The binder covered a mostly helical surface of a bacterial thiamine pyrophosphate enzyme TPP-binding domain-containing protein, where a hydrophobic patch was bordered by lysine and arginine side chains. All structures and binding outcomes described here were computed, not measured.

Target sequence: MMDGIAALRVLTRERTDEVVLTCMSNSYDWSKVSKRPELDLSAGGAMGKASSFALGLALARPKERVWVLDGDGSLLMNLGCLVTVASMAPKNLLHVVWENDAYDTTGGQAVPGAGLFDLVAIAKGAGYPNAFVFEDVEDFQNRIKEVLSLQGPTMVVLKVVSLGRRPPAGLPRAAEAFPRLRQLLAQRPT

Starting minibinder, 64 residues: GKTLPEEIVEILDEAVENEPDIDDEMKEEIEEAKKNKDDDLALFYALGFSGKYDKIYELYKKYR

A model of the two together, with the target as the first chain:
């Protein structure tokens, strides 16, 4: 299993102009490593909806590359969304899922069925053309360029131990962040 | 000018009223989008909450 911050740094190293949607605690950790905060958006307090919001953005802006940083607990609240994402076939969507063991979230509840489910198999079964799992940061770094070259939707499951469990306090609200993001995107070809 | 389409407003109102895991911050974000008639942001939220992407894709094509 990888260090969660090291995994996020693999993503920041490869990022150029992608729009990144985050949820819950990974919004905080992403904010600490992001080099393009003007292209970041948080899907805050709508648990289980991160992939739905990302799908909406990917469909609205098909020329933008969209990454969603999702959690396994959040995703498991709404697995049906994977079929919806696959059926809409957003070529510009990278769906990154943090997979923790039960004790990585100090004082938290275990993810239901931890150690029993296979998110790669679930995504492929839902119709995702591409799904990967990484357990080693060096392997992730060596293969991320190939993964990013694929037409989406692509799921990338990252098995991590150290992603912090902190509320996303102090992050920009969507009402503040989205107008700035919209203005930046308006300067790009559609 | 523009007004928000009624279907988008209905989806947003239903989310504010009925979504079990929605928090007060997200409710405020939705209400602010409606108040400001920010149709891009309202569409973004409606796509996220609808659960009916075929209908929302239809709305997207109609209003985008």
């Amino acid at each position: 299993m990888m260090d969660g911050i090291a995994a996020l740094r693999v993503l920041t190293r490869e990022r150029t102009d992608e729009v990144v949607l985050t949820c819950m605690s990974n919004s905080y950790d992403w904010s600490k490593v992001s080099k393009r905060p003007e292209l970041d958006l948080s899907a805050g307090g709508a648990m289980g909806k991160a992939s739905s919001f990302a799908l909406g953005l990917a469909l609205a802006r098909p020329k933008e590359r969209v990454w969603v940083l999702d959690g396994d607990g959040s995703l498991l609240m709404n697995l049906g969304c994977l079929v919806t994402v696959a059926s809409m076939a957003p070529k510009n969507l990278l769906h990154v899922v943090w997979e923790n063991d039960a004790y990585d979230t100090t004082g938290g509840q275990a993810v239901p069925g931890a150690g029993l489910f296979d998110l790669v198999a679930i995504a492929k079964g839902a119709g995702y053309p591409n799904a990967f799992v990484f357990e080693d940061v060096e392997d992730f770094q060596n293969r991320i360029k190939e993964v990013l070259s694929l037409q989406g939707p692509t799921m990338v499951v990252l098995k991590v131990v150290s992603l912090g469990r902190r509320p996303p306090a102090g992050l920009p609200r969507a009402a503040e962040a989205f107008p700035r993001l919209r203005q930046l995107l308006a300067q790009r070809p559609t | 000018g523009k007004t928000l389409p009624e279907e988008i407003v209905e989806i947003l109102d239903e989310a504010v009223e009925n979504e079990p895991d929605i928090d007060d911050e997200m409710k405020e974000e939705i209400e602010e989008a409606k108040k400001n008639k920010d149709d891009d942001l309202a569409l973004f939220y409606a796509l996220g909450f609808s659960g009916k992407y075929d209908k929302i894709y239809e709305l997207y094509k109609k209003y985008r």

Each design was made from the best one so far, called the working design. Target residues are labelled as such, and all others belong to the binder.

Design 1 was D21Y/E29I/Y53W. Loop residue D21 grazed the target, E29 in helix 2 bridged to target R173 and hydrogen-bonded to the target A174 backbone, and Y53 in helix 4 hydrogen-bonded to target S52. With these substitutions present, the binder's hold was predicted to loosen. No reliable pose emerged, though the loss of two polar partners may have mattered.

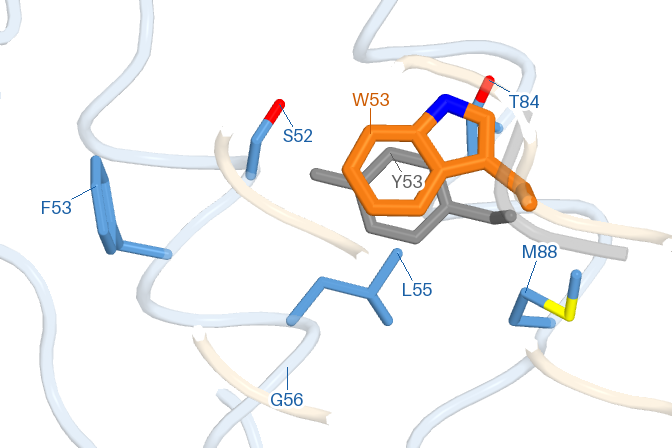
Y53W near target S52, T84 and M88, with the old side chain gray, the new one orange and target residues blue. Only one of the repeated predictions is pictured each time, with dashes for its possible hydrogen bonds; the discussion ignores those that don't recur across predictions.

Design 2 was I22M/E28D/Y45N. I22 brushed target G45, E28 paired with target R173, and Y45 in helix 3 rested on target F53. The modelled effect on binding: probable impairment. The binder could not be placed with confidence, but a small polar asparagine would plausibly replace an aromatic contact poorly.

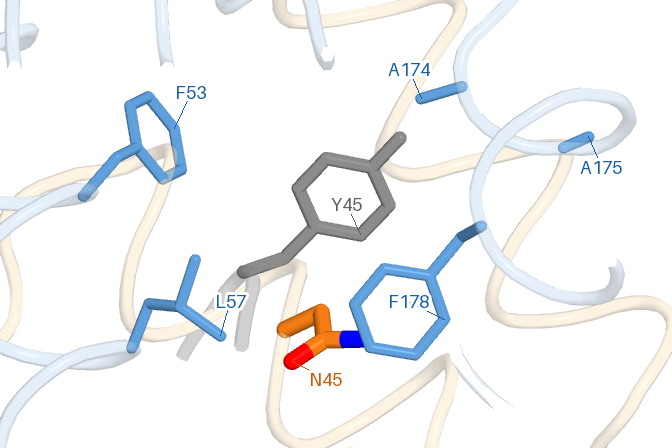
Y45N, laid onto the earlier design's pose, near target F53, A174 and F178.

Design 3 was E19Q/D21V/E29W. Loop residue E19 formed a salt bridge with target K49, D21 made only glancing contact, and E29 paired with target R173. Against the working design, this set was predicted to underperform. Its pose was uncertain; removing three acids probably suited the target's basic border badly.

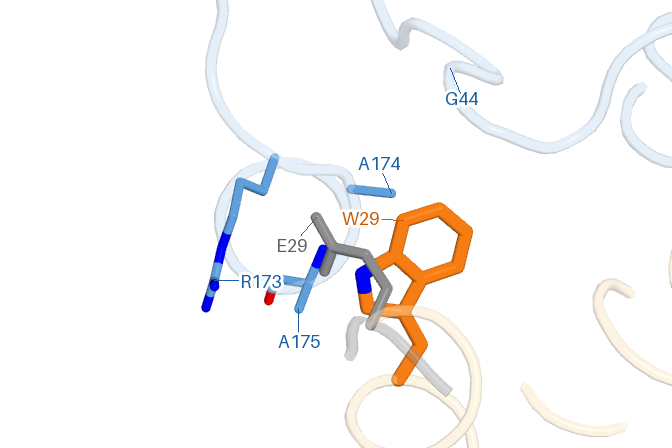
E29W beside target R173, A174 and A175.

Design 4 was L41M/L47F/Y53K. In helix 3, L41 lay against target F178 and L47 against target G56, while Y53 touched target S52, L55, T84 and M88. The set was evaluated for binding, and the computed call was strongly favorable, making it the working design. The pose shifted: M41 met target R182, F47 spread across target L55, G56, L59 and M88, and K53 lay along target S52 and T84. D40 and L43 also gained packing against target R61 and A60, respectively. The larger ring may have filled space over the target glycine, but no substitution was tested alone.

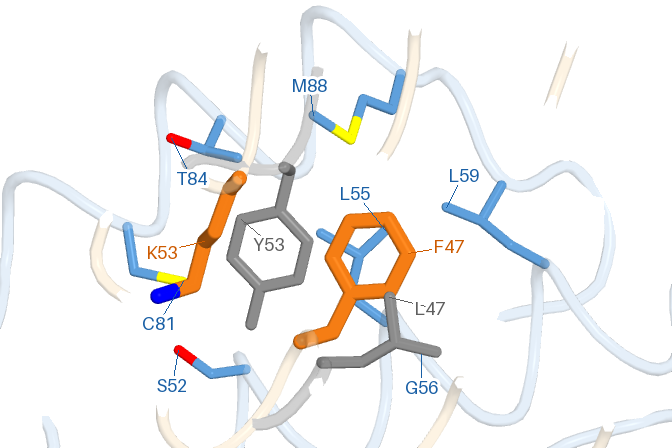
Y53K and L47F among target S52, L55, G56, L59, T84 and M88.

Design 5 was D23S/M26E/G48A. D23 had no lasting contact, M26 in helix 2 brushed target A43, and G48 in helix 3 just reached target K49, S52 and F53. With these in place, the hold was expected to loosen greatly. No dependable pose was found. One possibility was that the added methyl at 48 crowded a close approach between helices.

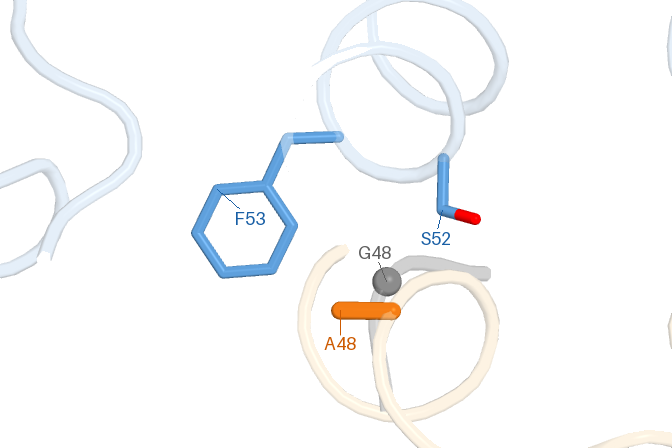
G48A opposite target S52 and F53.

Design 6 was M26E/F44Y/G48A. M26 and G48 hardly met the target, whereas F44 in helix 3 sat against target F53, L57 and F178. The predicted effect: probable severe impairment. The pose again went unresolved, and the two substitutions shared with design 5 came under suspicion.

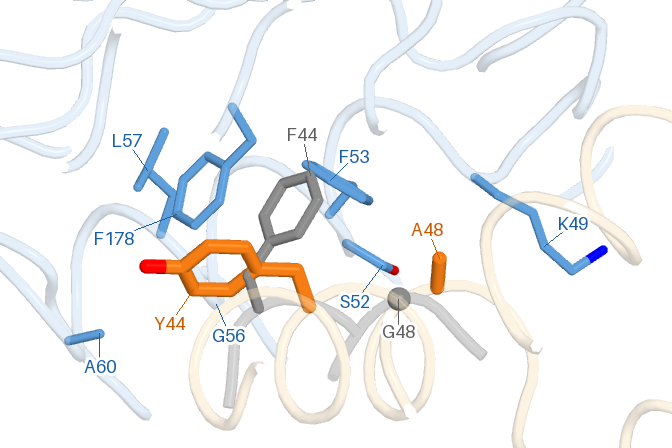
F44Y and G48A near target S52, F53, L57 and F178.

Design 7 was E29D/F44Y. In the shifted pose, E29 touched target A174 and F178 and bridged to target R182, while F44 occupied the hydrophobic patch. In the predictions, the pair underperformed the working design. D29 touched only target A175, Y44 contacted target L21, L41, F53, A174 and F178, and D21 gained a bridge to target K49. The shorter acid's lost bridge, or the cost of burying a hydroxyl, may have outweighed the gains.

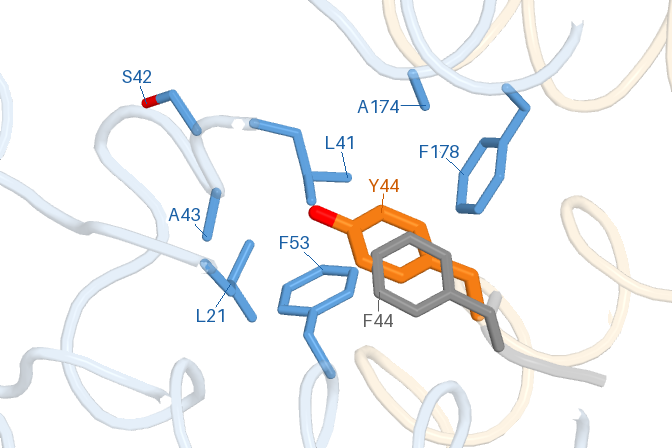
F44Y among target L21, L41, F53, A174 and F178.

Design 8 was K2E/F44Y. K2 made no stable target contact, and F44 lay on target F53, L57 and F178. On evaluation, the computed call was unfavorable. E2 stayed free of the target, while Y44 reached target L21 and L41 but left target L57. The tyrosine was therefore the likelier cause, at least in this background.

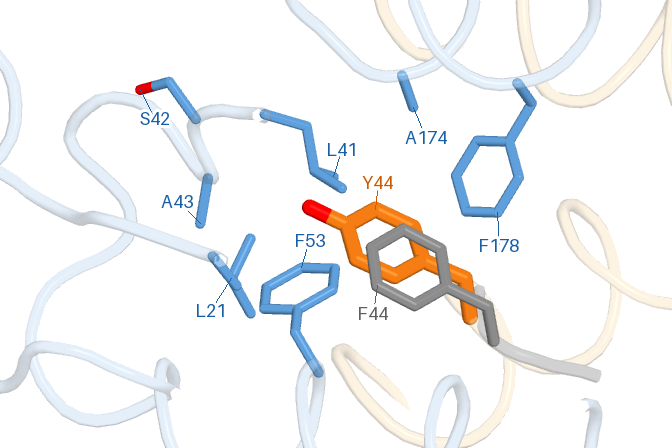
F44Y with target L21, L41, F53 and F178.

Design 9 was D40E/M41R/F44M, all in helix 3. D40 touched target A60 and bridged to target R61, M41 met target R182, and F44 contacted target F53, L57 and F178. Given these changes, the modelled hold loosened sharply. E40 kept the bridge, R41 lay on target A174, A175 and F178, and M44 no longer reached target L57. Losing a central ring and placing a positive charge near target arginines were both plausible costs.

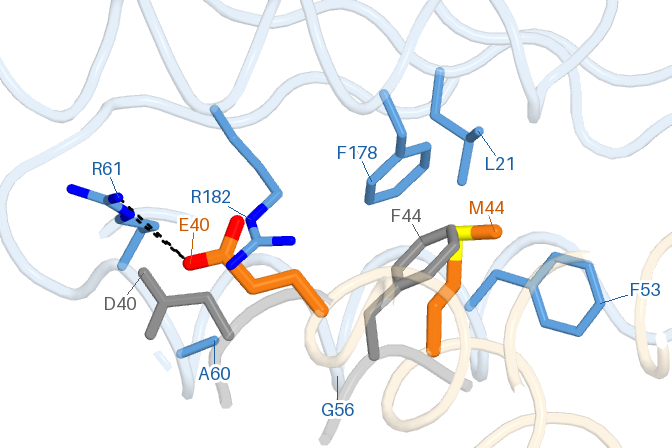
F44M and D40E near target F53, A60, R61 and F178.

Design 10 was M26E/E29D/F44Y. M26 grazed target A43, E29 paired with target R182, and F44 rested in the hydrophobic patch. The predicted effect: probable improvement, and all three were carried forward. E26 formed a salt bridge with target R173, D29 and Y44 repeated their design 7 contacts, and M41 gained target A174 and A175. Only M26E separated this from design 7, so it made the difference here, probably through the new bridge. That also shifted suspicion in designs 5 and 6 toward G48A.

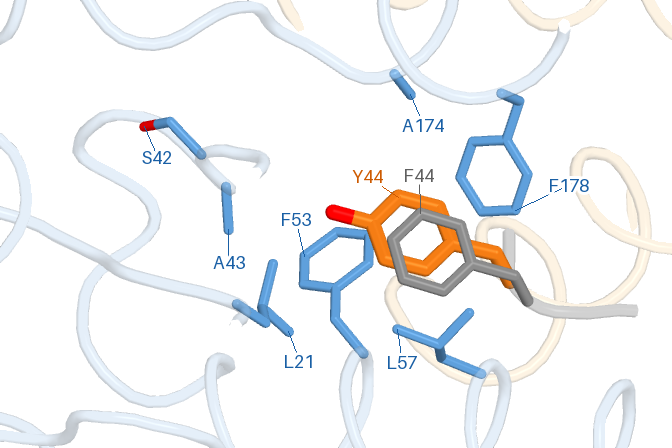
F44Y surrounded by target L21, F53, L57, A174 and F178.

Design 11 was F49L/K53R/R64K. F49 in helix 3 leaned on target K49 and F53, K53 lay along target S52 and T84, and terminal R64 skimmed target L59 and P62. The set was predicted to fall far short of the working design. L49 retained only target F53, R53 hydrogen-bonded to target S52, and K64 had no persistent contact. Reduced packing from the smaller leucine may have contributed, though the three effects could not be separated.

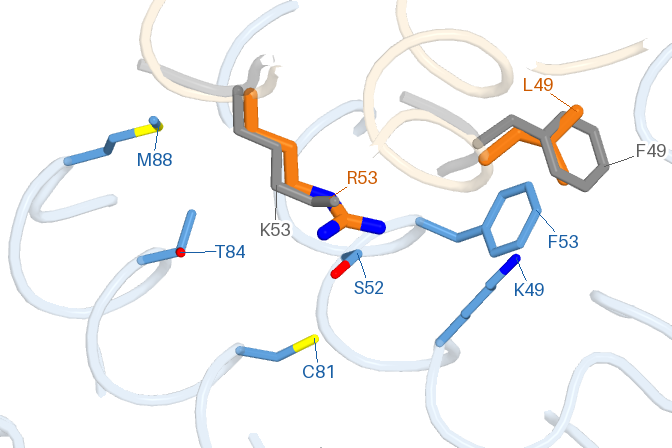
K53R and F49L near target K49, S52, F53 and T84.

Design 12 was E19F/D38E/K53D. Loop acids E19 and D38 paired with target K49 and R182, respectively, and K53 touched target S52 and T84. When binding was modelled, the call was unfavorable. F19 touched target K49 without a charge pair, E38 kept its bridge, and D53 lost steady contact. The missing bridge at 19 and the short acid at 53 were the likely liabilities.

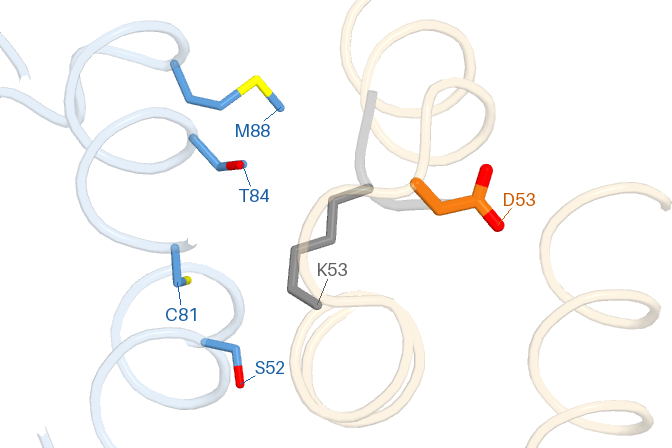
K53D beside target S52, C81, T84 and M88.

Design 13 was E19H/D23F/Y44H. E19 bridged to target K49, D23 by now bridged to target R173, and Y44 touched target L21, L41, F53, A174 and F178. With this set present, the hold was predicted to weaken greatly. No trustworthy pose resulted; removing two charge pairs while making the central ring smaller and more polar could explain the decline.

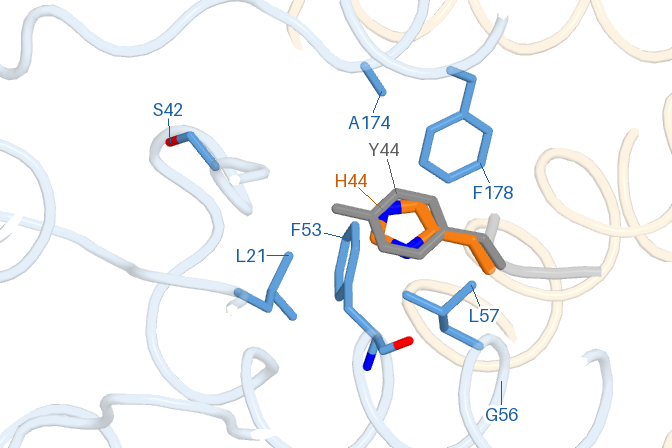
Y44H among target L21, F53, L57 and F178.

Design 14 was E25W/D38E. E25 in helix 2 lay against target R173 in a salt bridge, and D38 paired with target R182. The computed effect: probable improvement, so this became the working design. W25 covered target G44 and R173, E38 packed against target R182 while keeping the bridge, and D40 gained a bridge to the same arginine. D23 and E26 lost their bridges to target R173. An indole against arginine and a longer acid may have more than compensated, though neither was isolated.

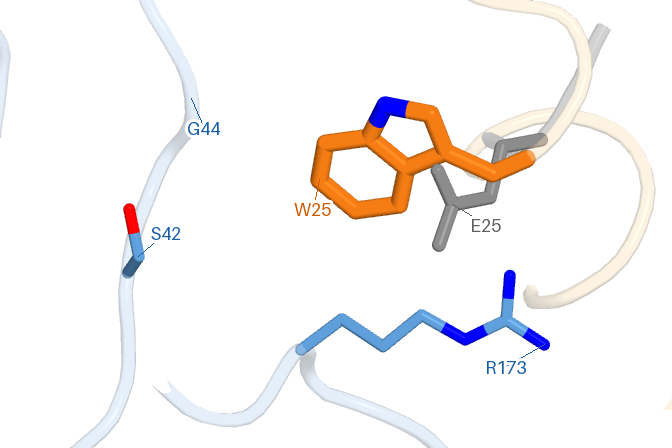
E25W beside target S42, G44 and R173.

Design 15 was D21E/G48A. D21 had no consistent contact, and G48 lightly touched target K49, S52 and F53. The pair was predicted to underperform the working design by a wide margin. E21 only grazed the target, A48 pressed on target F53, and K53 lost a hydrogen bond to target S52. Every design containing G48A had fared much worse, suggesting too little room for a methyl, although it was never tried alone.

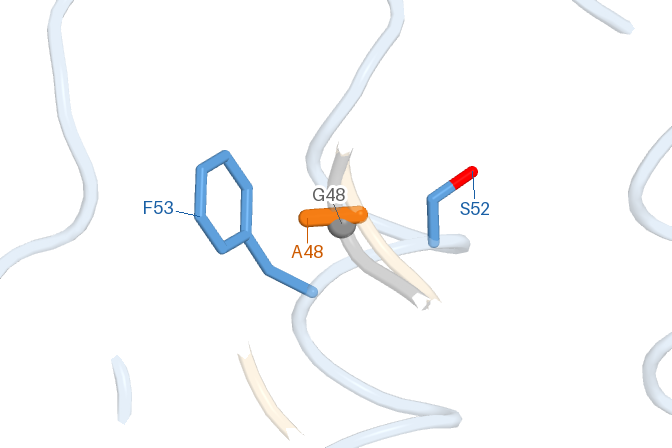
G48A next to target S52 and F53.

Design 16 was E26M/D40E. E26 no longer held a target contact, while D40 touched target F178 and bridged to target R61 and R182. The pair was assessed for binding, and the predicted call was strongly unfavorable. M26 merely brushed the target, and E40 kept both bridges but lost its packing against those arginines. Y44 also lost target L57, and Y57 its hydrogen bond to the target M88 backbone. The longer acid, also present in design 9, may have unsettled helix 3, but the contacts did not fully explain so large a drop.

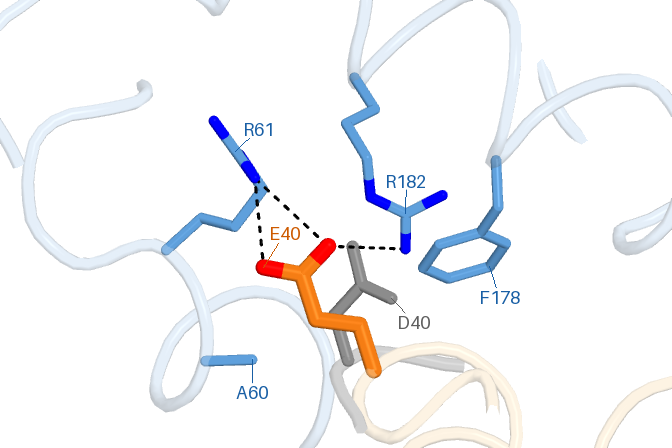
D40E among target A60, R61, F178 and R182.

The best overall was design 14, predicted to bind far better than the start, with a confidently modelled interface. It carried E25W/M26E/E29D/D38E/L41M/F44Y/L47F/Y53K.

Final sequence: GKTLPEEIVEILDEAVENEPDIDDWEKEDIEEAKKNKEDDMALYYAFGFSGKKDKIYELYKKYR

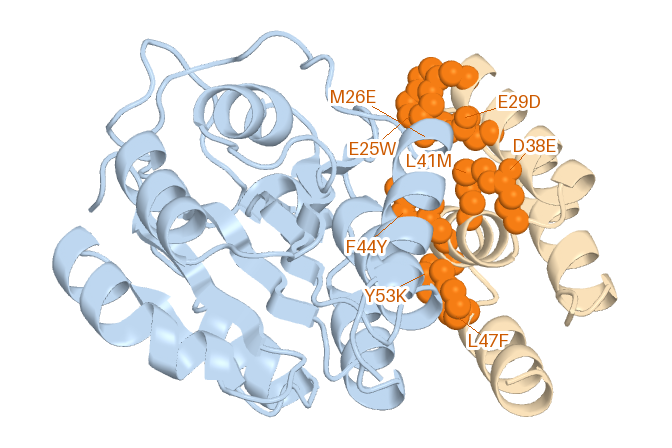
The whole final complex, with the target pale blue, the binder pale orange and side chains that differ from the start as orange spheres.

The predictions favored a binder whose helix 3 carried the interface, with aromatic rings at 44, 45 and 49 around target F53, phenylalanine at 47 over target G56, and methionine at 41. Tyrosine at 44 appeared in an improved design only alongside E26 and D29. In helix 4, lysine at 53 lay along target S52 and T84, while Y57 and Y60 hydrogen-bonded to the target backbone. Around the edge, the models favored acids facing the target's basic residues: E19 at target K49, D29 at target R173, E38 at target R182, and the short D40 between target R61 and R182. Tryptophan at 25 also suited target R173. Although the evidence came from combined substitutions, the predictions argued against enlarging G48, lengthening D40, removing the charge at 19, placing an acid at 53, or trading the central aromatics for smaller side chains.